The surface to be bound on small ribosomal subunit protein bS6 from Tropheryma whipplei mixes charged and oily side chains across helices and loops. An antibody Fv must cover the oily parts without burying charges that have no partner.

Target: MLGSPLREYELLVSLGSEFEPEAESRVRSLFTPVEPEGVTVKHLDVLGIRKFAYEIKGRNDGVCVVVRFLANAGSIAEIGRQMRLTEDVIRTKLLRVGRK

Starting design: VH: QVQLQESGPGLVAPSQSLSITCTVSGFSRNGFVINWVRQPPGKGLEWLGMIFADGDTEYNSALKSRLSISKDNSKSQVFLKMNSLHTDDTARYYCARISPTGDNYWGQGTTLTVSS VL: DIVLTQSPASLSASVGETVTITCRASGNIGLYLAWYQQKQGKSPQLLVYSASKLKDGVPSRFSGSGSGTQYSLKINSLQPEDFGSYYCQHIYGSTLTFGGGTKLEIK

Co-folded model of the target and the binder:
Amino acid sequence: MLGSPLREYELLVSLGSEFEPEAESRVRSLFTPVEPEGVTVKHLDVLGIRKFAYEIKGRNDGVCVVVRFLANAGSIAEIGRQMRLTEDVIRTKLLRVGRK
Amino acid sequence: QVQLQESGPGLVAPSQSLSITCTVSGFSRNGFVINWVRQPPGKGLEWLGMIFADGDTEYNSALKSRLSISKDNSKSQVFLKMNSLHTDDTARYYCARISPTGDNYWGQGTTLTVSS
Amino acid sequence: DIVLTQSPASLSASVGETVTITCRASGNIGLYLAWYQQKQGKSPQLLVYSASKLKDGVPSRFSGSGSGTQYSLKINSLQPEDFGSYYCQHIYGSTLTFGGGTKLEIK
């Protein structure tokens, strides 16, 4: 929290396909509450329904959304916890931009 | 079409234990996240705890020593257990889905009276 | 644990008036604050989440604002159906907490 710098991340979120009409708004709402901590969504793309390489939680596809954003370590942890509070999210993958 | 329904014993003597069941329908195949909330007569809402889809739990710190939340996914049921009941535990007990994305569903609640 | 303090505890108002209810958090909870309405004998109903987002179907006369530790729910042009109890609620960190409530009564 204190002394945690803002860094750029990329989050891939897969939602249940039933949420496709609301995919952008549902994903943005995961970031909105931490905006006062400096979290800033730079880019959000709804890629649409994609097939998974293997079955995940009883599903073979999901609505894939990619988010590029700035955040500190505490906000990353909180966004992760908030995603556990809903069944919207099938899976996530988080990458820190600029790491090799 | 998310539905939640609580069922419990209604009346329990002090010092005994409570078990209330929440029956859940209309949730996704991934499991469900359920919160327990109570409301004493004429008073406000008090969060008791929650159970995540993976079975992990969090509790109100003031009540944690007396609470246990568990679930049976095959029956779509969540259980609230509370030990060492006092008359102050008399309340309406709700199960609810409270989502950060705006989904919000509550059962009708079930009344527990703790009285000798 | 974060404590939410609502004020006022009760409020009398007439139809057509504008009222504001406040909620103070004992620590920074960002925008992780929701407002609920509860009519007597009914389960709570979500009005606002993420401090200012109106739940679908909630009339636009309701609005939420604030961040950090100070939040408000404003009801413009009160209608008869708006009388009841109002609760703030946070879902920040590992816990969820309700405020003490505000009873909104007809004058």

Every structure and outcome here is predicted, and none is measured. Numbering runs sequentially along each chain, without an antibody scheme. Each trial is compared with the baseline, the best design so far.

## Trial 1

Q: Heavy-chain Asn30, in CDR-H1, rests against target Lys57. Is Asn30Thr predicted to help or harm binding?

A: Neither, really. Threonine only grazes Lys57, suggesting that this contact contributes little.

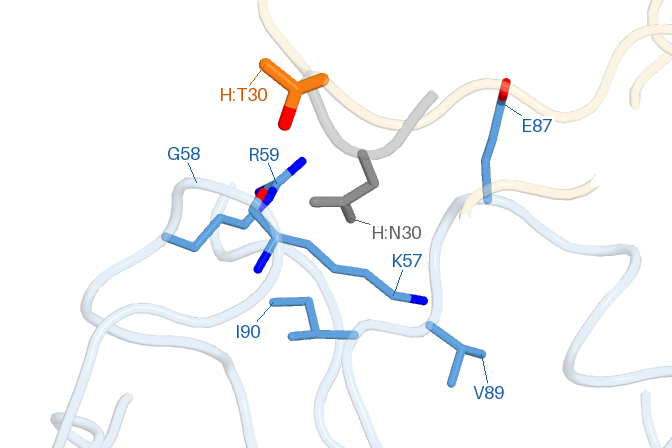
Heavy-chain Asn30Thr near target Lys57, with the old side chain gray, the new one orange and target residues blue. The close-ups each come from a single predicted structure, whose polar contacts are dashed; a bond that most other predictions lack is treated as absent in the text.

## Trial 2

Q: Heavy-chain Arg29 hydrogen-bonds to the target's Gly58 backbone near its Arg59, while heavy-chain Asn30 touches its Lys57. With Arg29His + Asn30Glu, would predicted binding stay the same?

A: Yes, roughly. Histidine makes no lasting contact and glutamate just brushes Lys57. Relief from repulsion between the arginines may offset the lost bond.

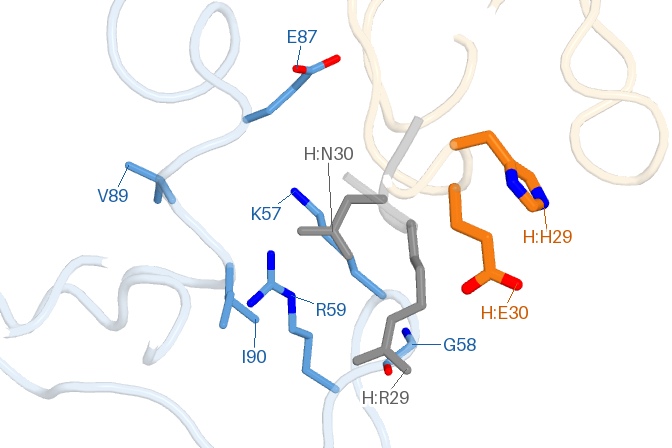
Heavy-chain Arg29His + Asn30Glu near target Lys57, Gly58 and Arg59.

## Trial 3

Q: Heavy-chain Phe52, in CDR-H2, lies against target Arg84 and Leu85. Does Phe52Gln strengthen the modelled hold?

A: No, it weakens, and no reliable pose emerges. Polar glutamine probably cannot replace the ring's broad nonpolar face.

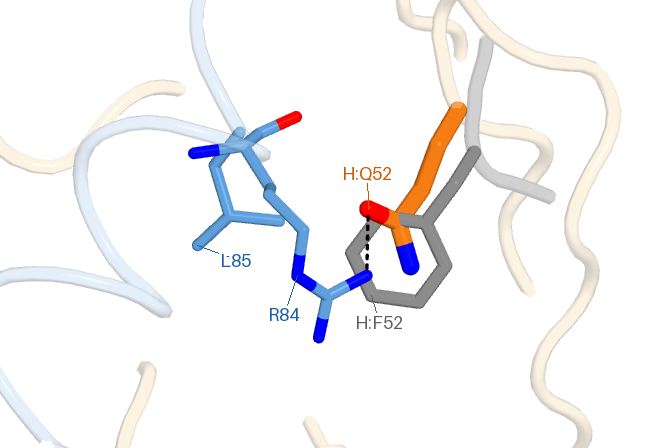
Heavy-chain Phe52Gln beside target Arg84 and Leu85.

## Trial 4

Q: Light-chain Thr95, in CDR-L3, has no lasting target contact. Is Thr95Pro expected to help or harm binding?

A: It helps, and joins the baseline. Proline makes no lasting contact either, so it may act by stiffening the loop. Heavy-chain Glu58 gains a salt bridge to target Arg81, while heavy-chain Val33 and Pro100 lose packing with target Leu85 and Gln82, respectively.

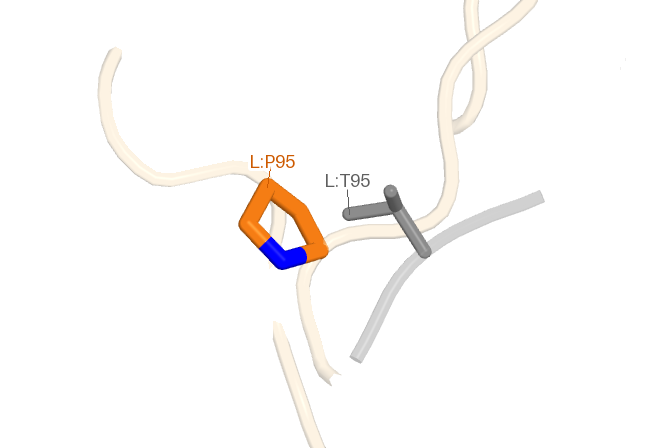
Light-chain Thr95Pro, with no target residue close enough to draw.

## Trial 5

Q: Light-chain Ile91 touches target Leu85, and its backbone hydrogen-bonds to target Arg81 and Gln82. Would Ile91Phe leave computed binding unchanged?

A: No, it would decrease. The bonds survive but the Leu85 packing goes, suggesting that a flat ring fits less well than a branched side chain.

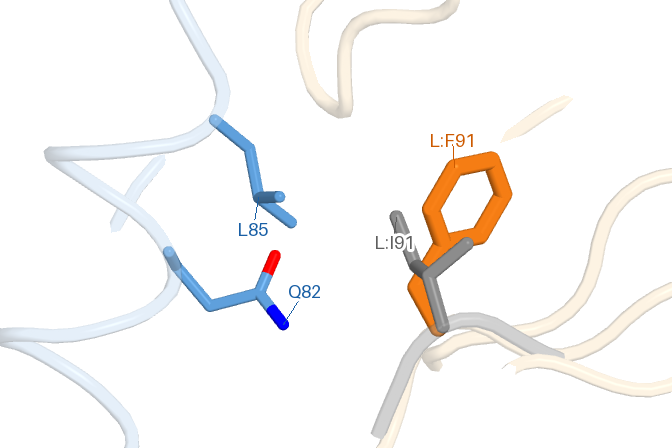
Light-chain Ile91Phe beside target Gln82 and Leu85.

## Trial 6

Q: Heavy-chain Pro100, in CDR-H3, sits against target Leu85, and light-chain Ser94 grazes target Arg81. Does Pro100Phe + Ser94Tyr strengthen predicted binding?

A: No, it gets far weaker, with no dependable pose. Either ring might crowd the interface, so neither swap can be blamed alone.

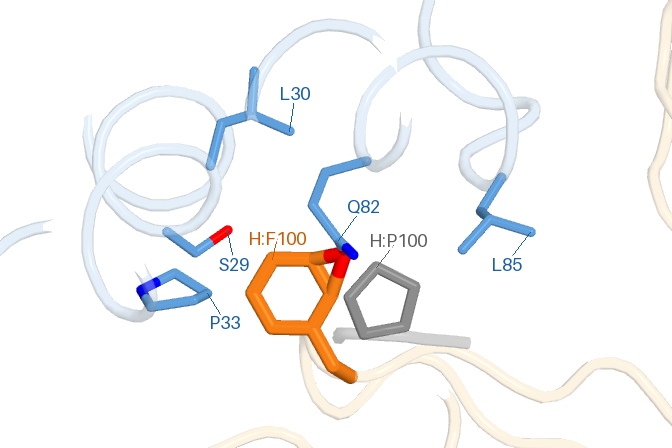
Heavy-chain Pro100Phe near target Pro33, Gln82 and Leu85.

## Trial 7

Q: The backbone of light-chain Gly93 hydrogen-bonds to target Glu78 and Arg81. Is Gly93Leu predicted to help or harm binding?

A: It harms greatly, leaving the pose uncertain. An oily side chain may be poorly suited to these charged neighbours.

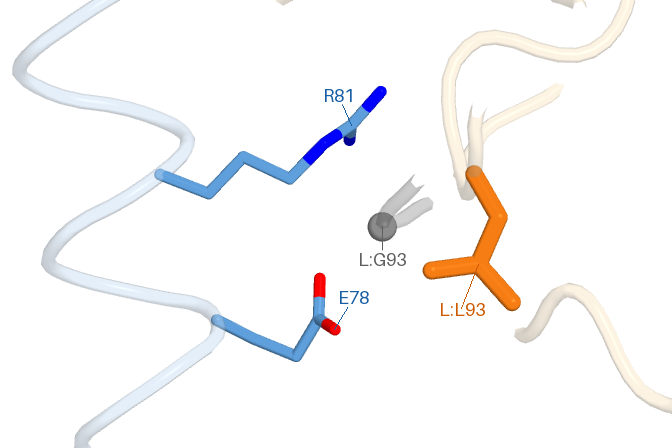
Light-chain Gly93Leu beside target Glu78 and Arg81.

## Trial 8

Q: If Gly93Tyr replaced that same light-chain glycine, bonded to target Glu78 and Arg81, would modelled binding remain the same?

A: No, it would fall sharply, again without a trustworthy pose. Tyrosine, like leucine, may bring too much nonpolar bulk for this polar spot.

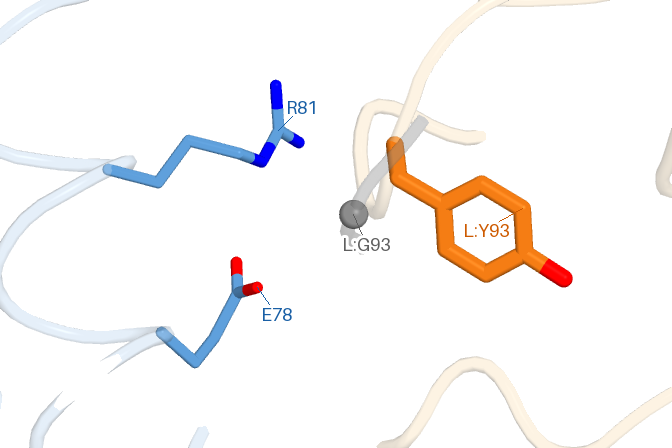
Light-chain Gly93Tyr beside target Glu78 and Arg81.

## Trial 9

Q: Light-chain Ile91 meets target Leu85 with its side chain and target Arg81 and Gln82 with its backbone. Does Ile91Pro tighten the predicted hold?

A: No, it becomes much weaker, and the placement is unresolved. Proline may both distort the bonding backbone and fall short of Leu85.

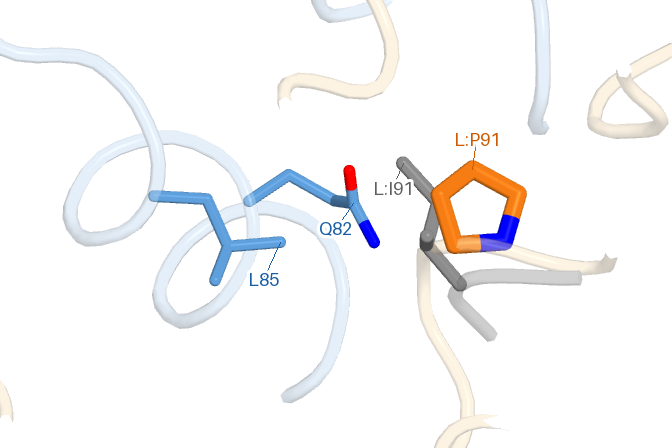
Light-chain Ile91Pro laid onto the earlier design's pose, near target Gln82 and Leu85.

## Trial 10

Q: Heavy-chain Ser99 lightly touches target Leu85 and Thr86. Does Ser99Asp help or harm computed binding?

A: Neither, really. Aspartate packs against and hydrogen-bonds to Thr86, and heavy-chain Val33 and Arg97 regain contacts with target Leu85 and Asp88. Repulsion between the new acid and Asp88 may cancel these gains.

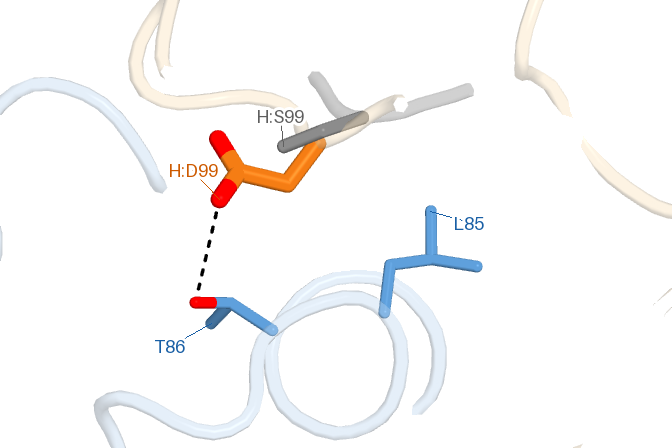
Heavy-chain Ser99Asp beside target Leu85 and Thr86.

## Trial 11

Q: Heavy-chain Phe52 covers target Arg84 and Leu85, and heavy-chain Asp56 forms a salt bridge with that arginine. Would Phe52Ile + Asp56Phe leave predicted binding unchanged?

A: No, it would drop steeply, with no credible pose. Arg84 presumably loses both its aromatic cover and an acidic partner, though the two effects cannot be separated.

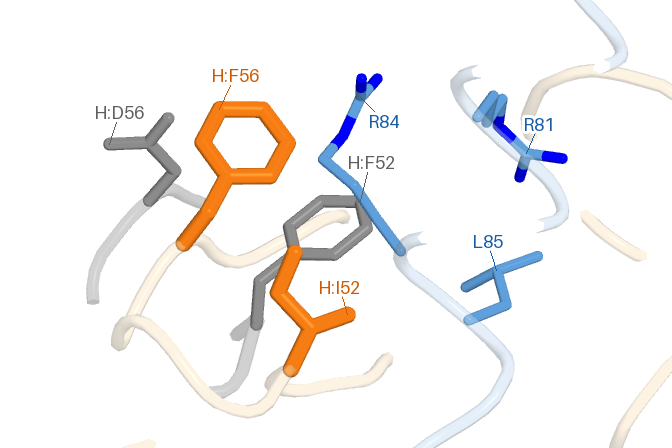
Heavy-chain Phe52Ile + Asp56Phe near target Arg81, Arg84 and Leu85.

## Trial 12

Q: Light-chain Leu96, in CDR-L3, just reaches target Arg81. Does Leu96Arg strengthen modelled binding?

A: No, it gets weaker and the pose is doubtful. A positive charge so near Arg81 is probably repelled.

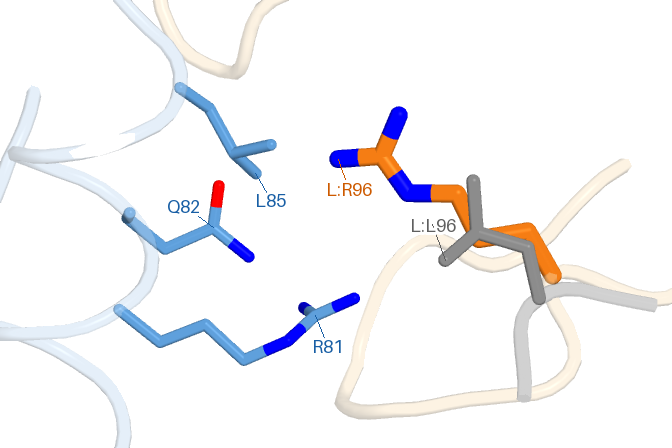
Light-chain Leu96Arg near target Arg81, Gln82 and Leu85.

## Trial 13

Q: Light-chain Gly30, in CDR-L1, skims target Pro33 and Glu37. Is Gly30Leu expected to help or harm binding?

A: It helps greatly, and joins the baseline. Leucine nestles against target Val34, Pro36 and Glu37, probably covering a largely nonpolar helical patch that glycine leaves bare.

Heavy-chain Val33, Pro100 and Thr101 also gain packing with target Leu85, Gln82 and Leu30, respectively. Heavy-chain Glu58 loses its bridge to target Arg81, and light-chain Gly93 its bond to target Glu78.

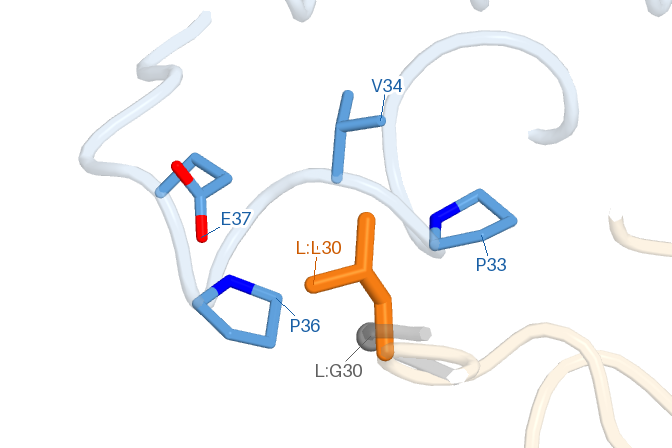
Light-chain Gly30Leu beside target Pro33, Val34, Pro36 and Glu37.

## Trial 14

Q: Heavy-chain Ser28 makes slight contact with target Glu87. With Ser28Gly, would computed binding remain the same?

A: Yes, about the same. Glycine loses the contact, but heavy-chain Phe27 now meets Glu87 and may compensate.

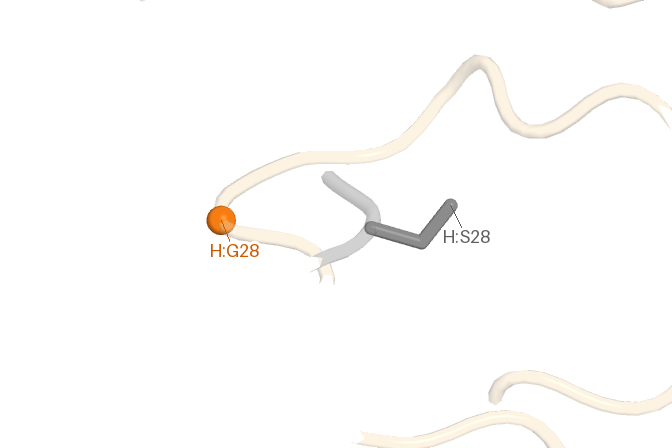
Heavy-chain Ser28Gly, with the old binder laid onto the new pose and no target residue close enough to draw.

## Trial 15

Q: Heavy-chain Asp56 pairs with target Arg84. Does Asp56Glu strengthen predicted binding?

A: No, it stays roughly where it is. Glutamate keeps the salt bridge, so charge seems to matter more than length.

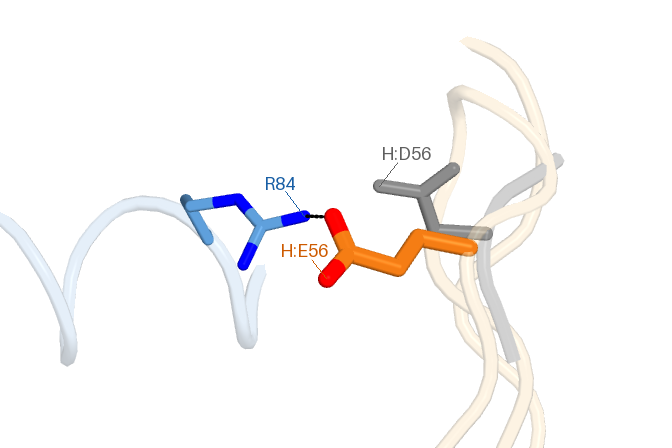
Heavy-chain Asp56Glu beside target Arg84.

## Trial 16

Q: Heavy-chain Thr101 touches target Arg26 and Leu30 and hydrogen-bonds to target Asp88, while light-chain Gly93 now lacks lasting contacts. Is Thr101Ile + Gly93Glu predicted to help or harm binding?

A: It helps, and both swaps join the baseline. Isoleucine packs against all three target residues, and its backbone bonds to Arg26. Glutamate only grazes target Arg81, which gains a backbone bond from light-chain Tyr92. Heavy-chain Pro100 trades target Leu85 for Thr86.

Extra nonpolar packing may contribute, and an acid may suit Arg81 better than leucine or tyrosine on the earlier baseline. Neither swap is tested alone.

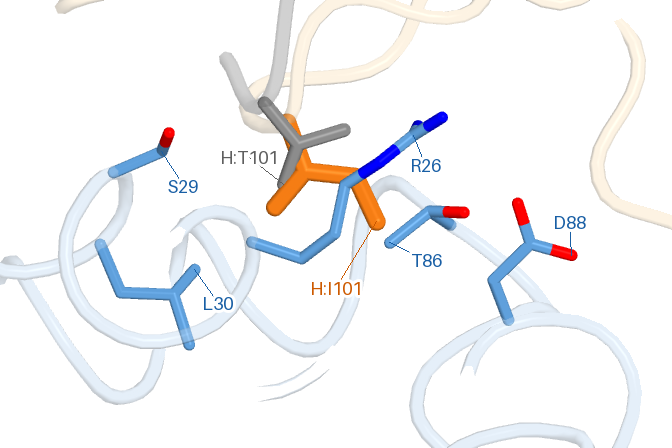
Heavy-chain Thr101Ile near target Arg26, Leu30 and Asp88.

## Trial 17

Q: Light-chain Tyr32 lies against target Pro33, Val34, Glu78 and Gln82. Would Tyr32Ala leave modelled binding unchanged?

A: No, it would decrease greatly, and no convincing pose remains. Alanine is probably too small to span these two helical stretches.

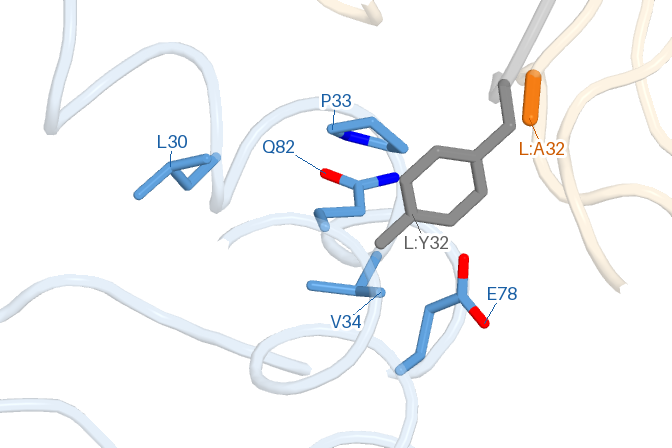
Light-chain Tyr32Ala near target Pro33, Val34, Glu78 and Gln82.

## Trial 18

Q: Heavy-chain Phe32 rests on target Glu87, and heavy-chain Asp56 pairs with target Arg84. Does Phe32Tyr + Asp56Glu strengthen the predicted hold?

A: No, it weakens. The salt bridge persists, but tyrosine scarcely reaches Glu87. Heavy-chain Val33 loses its backbone bond to Glu87, and both it and heavy-chain Pro100 leave target Thr86, though Pro100 regains target Leu85. Since Asp56Glu alone is neutral on an earlier baseline, tyrosine is the likelier cause.

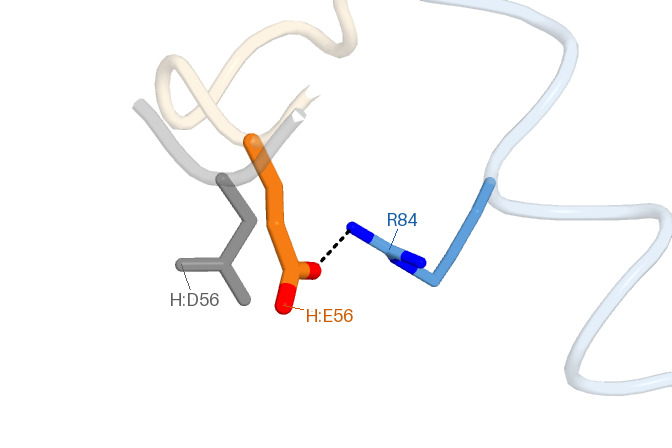
Heavy-chain Asp56Glu beside target Arg84.

## What this target wants

The best design comes from trial 16 and carries light-chain Gly30Leu + Gly93Glu + Thr95Pro with heavy-chain Thr101Ile. It is predicted to bind far better than the start, with a confidently modelled interface.

Final design: VH: QVQLQESGPGLVAPSQSLSITCTVSGFSRNGFVINWVRQPPGKGLEWLGMIFADGDTEYNSALKSRLSISKDNSKSQVFLKMNSLHTDDTARYYCARISPIGDNYWGQGTTLTVSS VL: DIVLTQSPASLSASVGETVTITCRASGNILLYLAWYQQKQGKSPQLLVYSASKLKDGVPSRFSGSGSGTQYSLKINSLQPEDFGSYYCQHIYESPLTFGGGTKLEIK

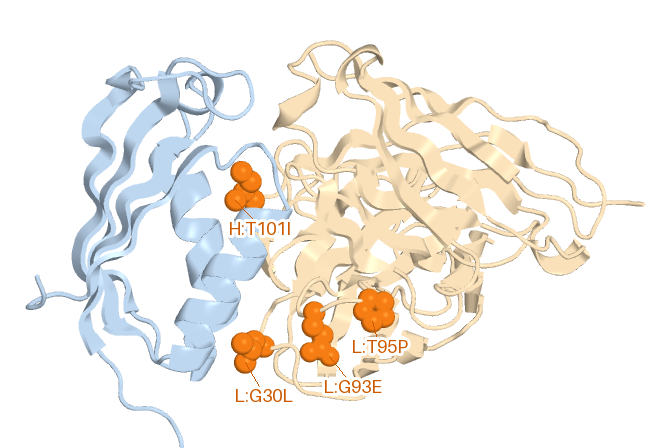
The final complex, with the target pale blue, the binder pale orange and changed side chains as orange spheres.

The predictions favor nonpolar cover on the target's helices: light-chain Leu30, Leu31 and Tyr32 around target Pro33 and Val34, and branched light-chain Ile91 on target Leu85. Heavy-chain Val33 and Met50 also meet Leu85, while heavy-chain Ile101 covers target Leu30. Proline is favored at light-chain 95, perhaps for loop shape.

Target Arg84 takes an aromatic ring at heavy-chain 52 and acids at 54 and 56. Heavy-chain Arg97 pairs with target Glu87 and Asp88, and heavy-chain Asp103 with target Arg26, though only position 56 among these charges is varied. Heavy-chain 28 to 30 appear tolerant.

The predictions argue against shrinking light-chain Tyr32, replacing heavy-chain Phe52 or light-chain Ile91, and putting nonpolar bulk at light-chain 93 or positive charge at light-chain 96. Less certainly, they favor keeping heavy-chain Phe32 and avoiding paired aromatic rings at heavy-chain 100 and light-chain 94.